# Edits to a nanobody against PatD

The target is the heterocyst frequency control protein PatD from Cyanophyceae.

Target sequence: MAKLSEEVLTIVLNLQRQLLKLIDEVTATEFVIFEQFGEVEGTIDYFRQLQNAQERADSYYQRLFTTLRQIYPSQPIAAHDRLELLDQFIGEAEATIDAVGATISEIRRDFNLS

Starting nanobody, numbered sequentially rather than by an antibody scheme: QVQLVESGGGLVQAGGSLRLSCAASERVPGNNLLGWFRQAPGKEREFVAAIYWITGTTDYADSVKGRFTISRDNNKNTISLQMNSLKPEDTAVYYCAAAGAVDDKSDPSQWDHWGQGTQVTVSS

Predicted structure:
């Protein structure tokens, strides 16, 4: 009795994996910059950018999680509006992953990190 | 940029059927809503049907419910509109469109990408 196709469920779980990986990369980048350069006028804005990136990734992880939990209890089928919302959040999460990934890469380049 | 190309339009007698297709050049992240609008001569563009790419959830205008069926083929990046029991008032140029988040699917201004259109003519 599947509320979503196995393919859609796999897409969502993979997006959640990617979001967690991005949070790990954000916090690792923050750690390395703080360890090498400290919190000074030249790094404060980068830390703000990294914190914002982490919050965005975490927000979409949570939205995907919550929406799945709203879909599966519905019987006999998933609510139409919940499926629409899930589709929307999938698209926004994909865009967020791209944007956060780009932010991390750019910051790492600015500090000559790998 | 996504490009949308419609096909399948033509002339058909009332009561007949046609199948429209819309090919998308690529899937655009964030633009998971695809659909069809139509515009009759002297009238405004009106919503016909929509489908969400990932979940397959569909919506229809009241005027076409039960007669038209929207479907998708994710492997070919296409959506289709099966139009049965056609009436002369279905005569219009049919446009494929794509959007992200919308508040009102029937509002053409909320749709981001549009095809060139394909003519459907239903003779009585």

Every structure and outcome described here is a computed prediction, not a laboratory measurement.

## 1. Y52S

In the binder's CDR2 loop, Y52 rests against E84 and D87 on a helix of the target. Y52S is predicted to make binding much weaker. The variant cannot be placed on PatD with confidence, probably because serine is too small to cover the surface that the ring occupied.

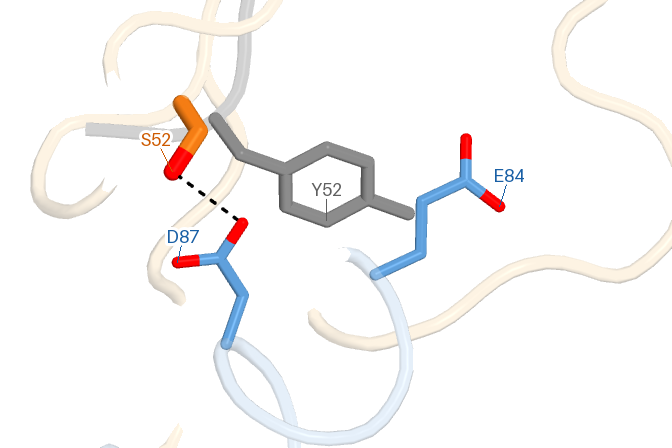
Y52S beside target E84 and D87, with the old side chain in gray, the new one in orange and target residues in blue. The close-ups each come from a single predicted structure, whose polar contacts are dashed; a bond that most other predictions lack is treated as absent in the text.

## 2. N32T

N32, in the binder's CDR1, hydrogen-bonds to both the backbone and the side chain of target D87. Carrying N32T, the modelled complex appears far less stable than the current lead, which is still the starting design. No reliable binding geometry emerges. Threonine is also polar, but its shorter, branched side chain probably cannot reproduce the bonds of the amide.

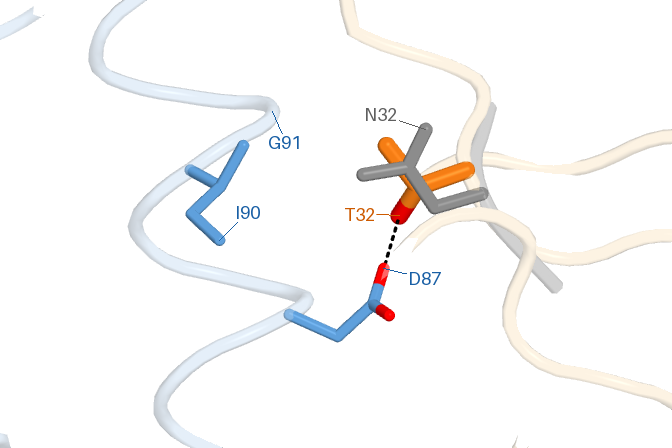
N32T with target D87, I90 and G91.

## 3. D59K

D59K reverses the charge of a CDR2 aspartate that lies near the similarly negative E84 of the target. The variant's predicted affinity decreases. Its position on PatD is uncertain, so contacts cannot explain the loss, but an opposite charge evidently does not guarantee a useful salt bridge.

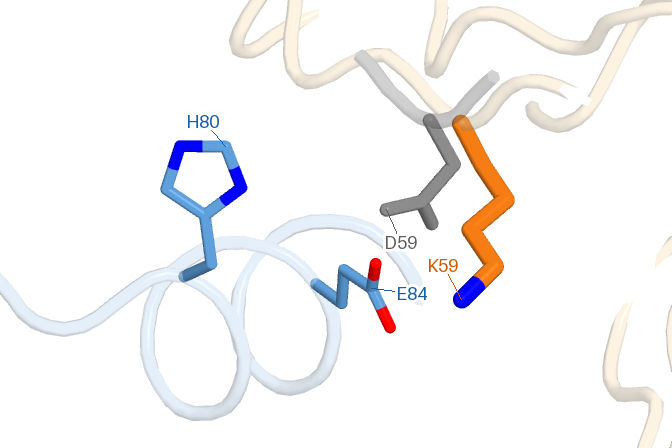
D59K with target H80 and E84.

## 4. T57V

The binder's T57, in CDR2, leans on target H80. T57V, which exchanges a hydroxyl for a methyl group, is predicted to make binding stronger. Valine keeps the H80 contact and also reaches target L83, suggesting that a fully nonpolar side chain of the same shape suits this patch better. The variant becomes the current lead.

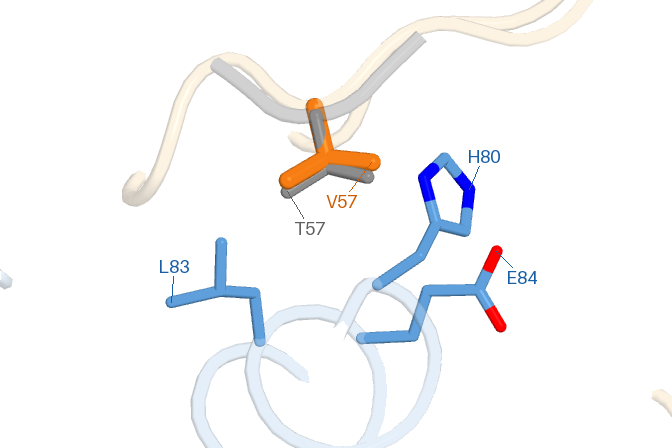
T57V with target H80, L83 and E84.

## 5. T55V

T55V makes the same exchange at a CDR2 threonine that touches target D87 and hydrogen-bonds to it through both backbone and side chain. The modelled complex appears about as stable as the current lead. Valine gives up the side-chain bond, keeps the backbone one and lies against target L83, L86 and D87. The added nonpolar contact plausibly offsets the lost bond, and the edit is not carried forward.

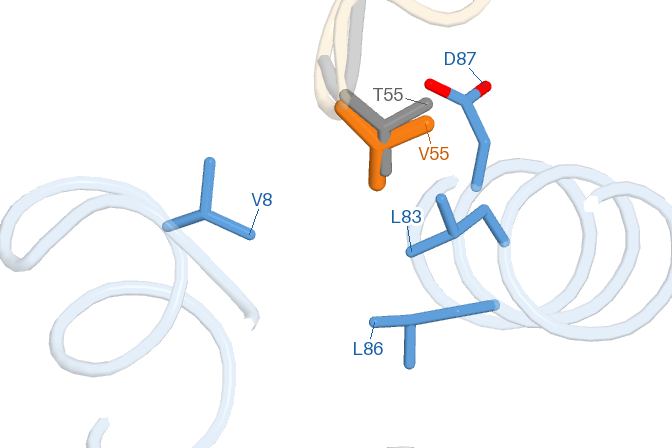
T55V with target V8, L83, L86 and D87.

## 6. G30N

G30N adds a side chain to a CDR1 glycine whose backbone, in the current lead, hydrogen-bonds to that of target G91. The variant's predicted affinity is roughly maintained. Asparagine contacts target G91 and E92 and bonds to the E92 backbone, while the binder's P29 loses its contact with target A95. Gains and losses seem to cancel, and glycine stays.

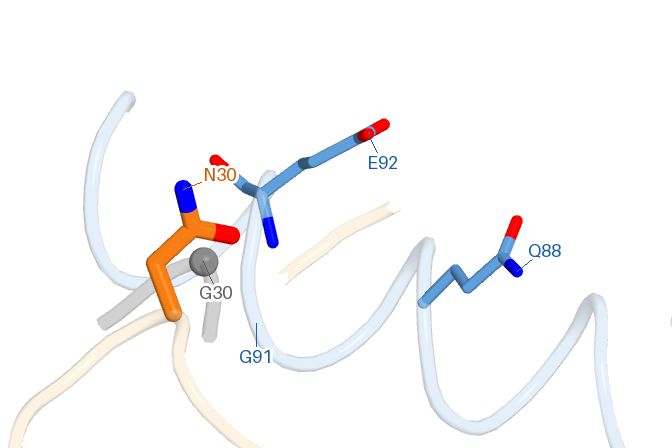
G30N with target Q88, G91 and E92.

## 7. R27I, T55D and D59N

This variant combines R27I in CDR1 with T55D and D59N in CDR2. In the current lead, R27 forms a salt bridge with target E94, T55 bonds to target D87, and D59 bonds to target H80 while lying near E84. Together, the edits are predicted to make binding much weaker.

No dependable pose is found. Losing the salt bridge and placing a carboxylate beside D87 are both plausible costs, but neither can be singled out.

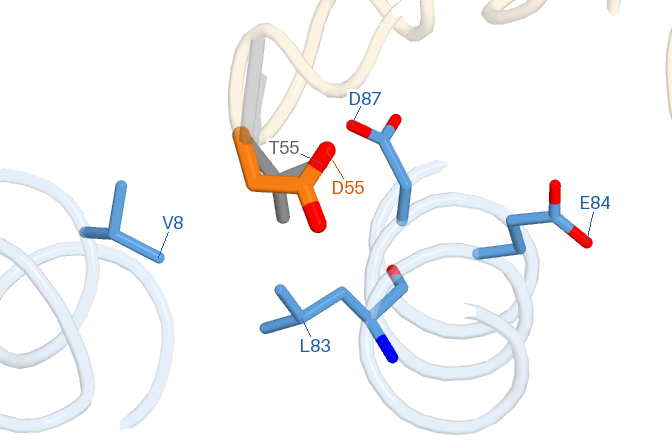
T55D with target V8, L83, E84 and D87, the variant being superimposed on the earlier design's pose.

## 8. Y52S with V57 in place

Y52S again removes the ring that lies against target E84 and D87, this time in a binder carrying T57V. The modelled complex appears far less stable than the current lead. Its arrangement is again uncertain, which suggests that better packing at position 57 cannot make up for a small residue at 52.

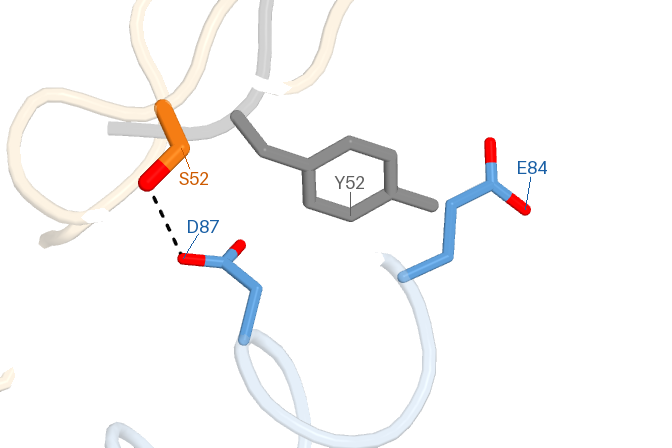
Y52S with target E84 and D87.

## 9. N32G, Y52W and I54L

N32G, Y52W and I54L all alter binder residues gathered around target D87. N32 hydrogen-bonds to it, Y52 covers it and E84, and I54 bonds to it through the backbone while nestling against target V8, D87 and I90. The variant's predicted affinity decreases sharply.

There is no trustworthy pose to inspect. Removal of the N32 amide is a reasonable suspect, given the result for N32T, but the effects of the three edits are not separated here.

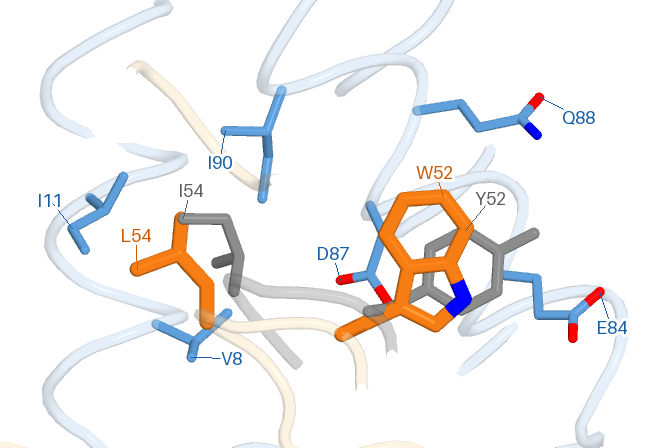
I54L and Y52W with target V8, I11, E84, D87, Q88 and I90.

## 10. Y52R

Y52R puts a long, positive side chain where the binder's tyrosine meets target E84 and D87. The edit makes little difference to predicted binding. Arginine forms salt bridges with both acids, and binder T55 gains contact with target L83 and a hydrogen bond to its backbone. However, binder N32 loses its bond to the D87 side chain. That loss, with the cost of stripping water from charged groups, may balance the gains, and the edit is not kept.

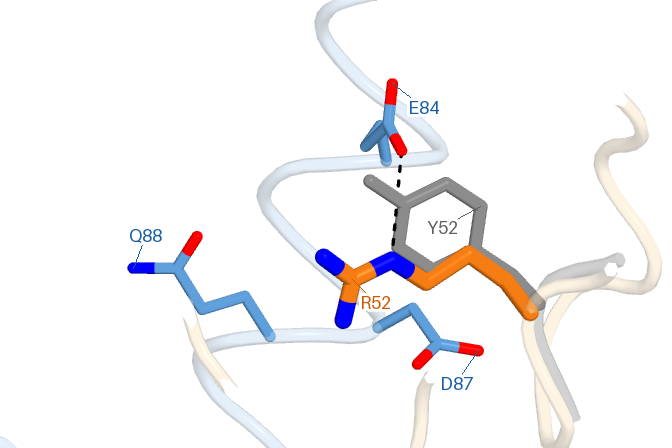
Y52R with target E84, D87 and Q88.

## 11. Y52V

Y52V replaces the same ring over target E84 and D87 with a compact, nonpolar side chain. Carrying it, the modelled complex appears far less stable than the current lead. The binder finds no well-defined placement. Since valine and serine both fare badly while arginine is tolerated, reach seems to matter more here than hydrophobicity alone.

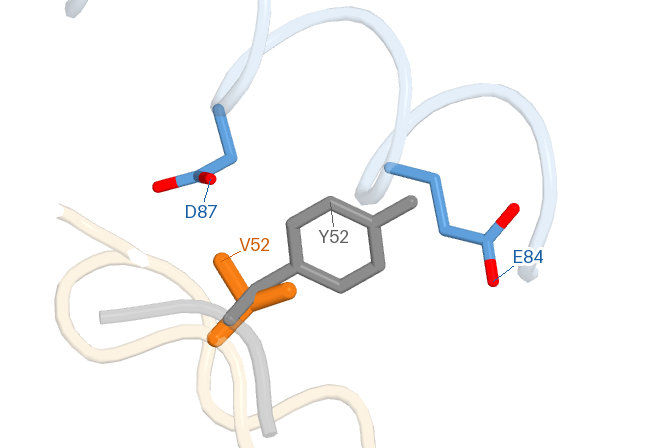
Y52V with target E84 and D87.

## 12. V57S

V57S puts a small, polar residue in place of the binder valine that touches target H80 and L83. The variant's predicted affinity falls steeply. Its contacts cannot be assigned reliably, but the order of valine, then threonine, then serine is consistent with a site that rewards nonpolar surface.

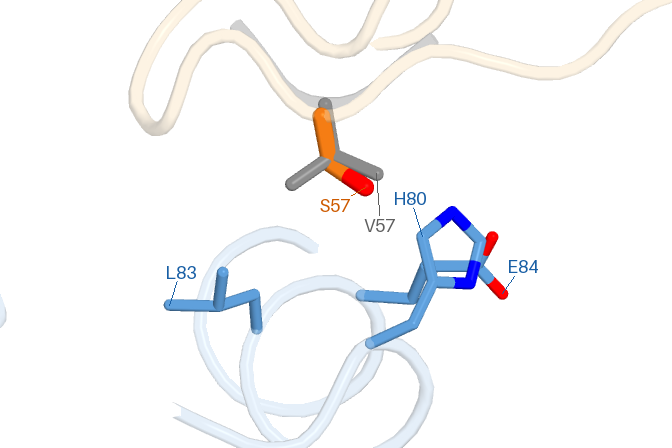
V57S with target H80, L83 and E84.

## 13. Y52W

Y52W, now on its own, enlarges the binder's ring over target E84 and D87. The edit is predicted to make binding stronger. Tryptophan retains both contacts, extends to target Q88 and hydrogen-bonds to E84. The indole probably helps by pairing a broad face with an NH donor.

This variant, carrying T57V and Y52W, becomes the current lead. By implication, the loss in variant 9 involves N32G, I54L or their interplay with tryptophan.

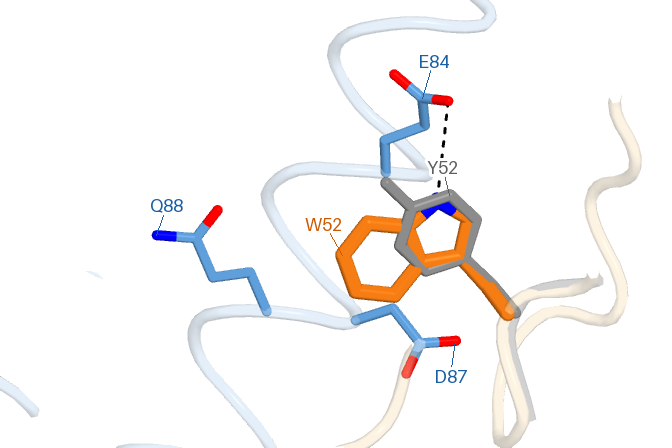
Y52W with target E84, D87 and Q88.

## 14. P29V, W53R and D59N

P29V changes a CDR1 proline that sits against target A95. In CDR2, W53R replaces a residue that only grazes target D87, and D59N neutralizes the aspartate that bonds to target H80 near E84. With all three, the modelled complex appears more stable than the current lead.

V29 touches target E94 as well as A95, R53 remains peripheral, and N59 hydrogen-bonds to E84. Elsewhere in the binder, V57 gains contact with E84 and the T58 backbone bonds to H80, while G30 and W52 lose their hydrogen bonds to target G91 and E84, respectively. Relief of charge repulsion and wider CDR1 packing may both contribute, though no edit is tested alone. All three pass into the current lead.

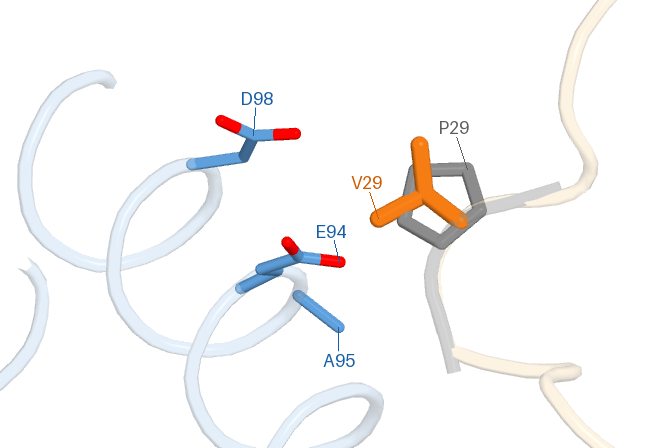
P29V with target E94, A95 and D98.

## 15. G30R, T58L and G100D

G30R, T58L and G100D each alter a different binder loop. G30 skims target G91, E92 and A95, the T58 backbone bonds to target H80, and G100 in CDR3 just brushes target Q88. The variant's predicted affinity decreases greatly.

R30 makes no consistent contact, and L58 and D100 only graze H80 and Q88, respectively. Binder V29 loses its packing, and the salt bridge to target E94 passes from binder R27 to R53. The pattern suggests that CDR1 is displaced, although the responsible edit cannot be identified.

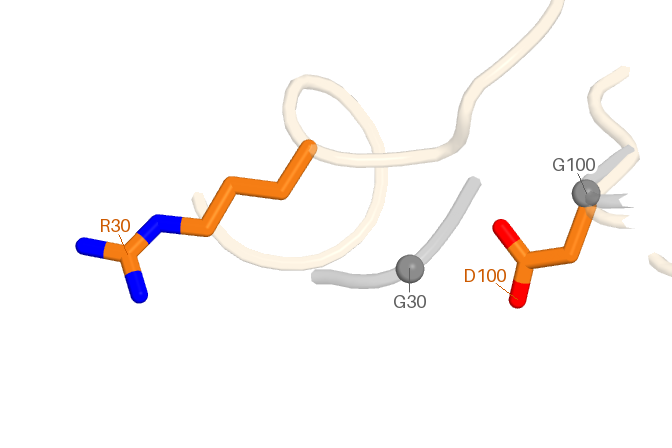
G30R and G100D, with the earlier binder superimposed on the new pose and no target residues drawn.

## 16. G30M

G30M changes only the CDR1 glycine that lightly touches target G91, E92 and A95. The edit is predicted to make binding weaker. Methionine settles against E92 and A95, so the contacts do not explain the decline. Its bulk may strain a loop that accommodated the smaller asparagine in an earlier lead.

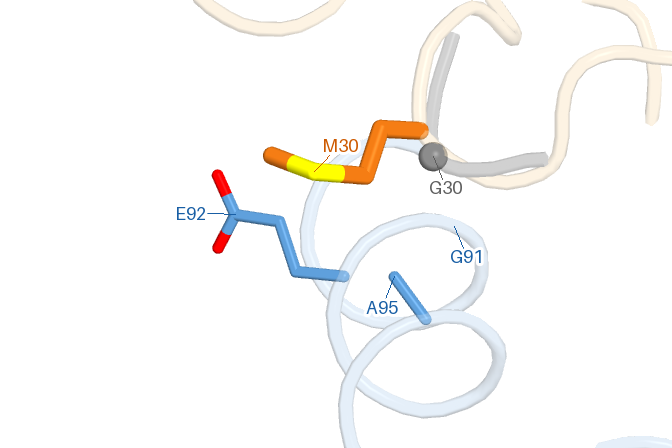
G30M with target G91, E92 and A95.

## The resulting design

The best design is variant 14, which carries P29V, Y52W, W53R, T57V and D59N. It is predicted to bind far better than the starting nanobody, with moderate confidence in the modelled interface.

Final sequence: QVQLVESGGGLVQAGGSLRLSCAASERVVGNNLLGWFRQAPGKEREFVAAIWRITGVTNYADSVKGRFTISRDNNKNTISLQMNSLKPEDTAVYYCAAAGAVDDKSDPSQWDHWGQGTQVTVSS

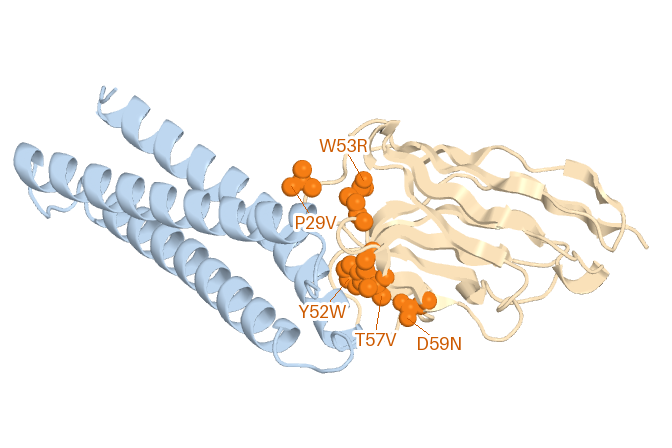
The whole final complex, with PatD in pale blue, the binder in pale orange and the side chains that differ from the start as orange spheres.

## What PatD asks of a binder

The predictions favor a binder that meets PatD's acidic helical face with hydrogen-bond donors and covers the adjoining nonpolar patches. Target D87 is central, engaged by the binder's N32 amide, the T55 hydroxyl and the backbones of I54 and T55, although valine is tolerated at 55. On either side, binder R27 and K105 form salt bridges with target E94 and E84.

Binder position 52 calls for a large side chain, with tryptophan the best of those tried. Position 57 favors valine against target H80 and L83, while I54 covers target V8 and I90. Valine at 29, arginine at 53 and a neutral amide at 59 are supported only as a group.

The predictions argue against small residues at 52, serine at 57, threonine at 32 and methionine at 30. Added positive charge is no general remedy on this acidic surface, since arginine at 52 merely matches tyrosine and lysine at 59 fares worse than aspartate.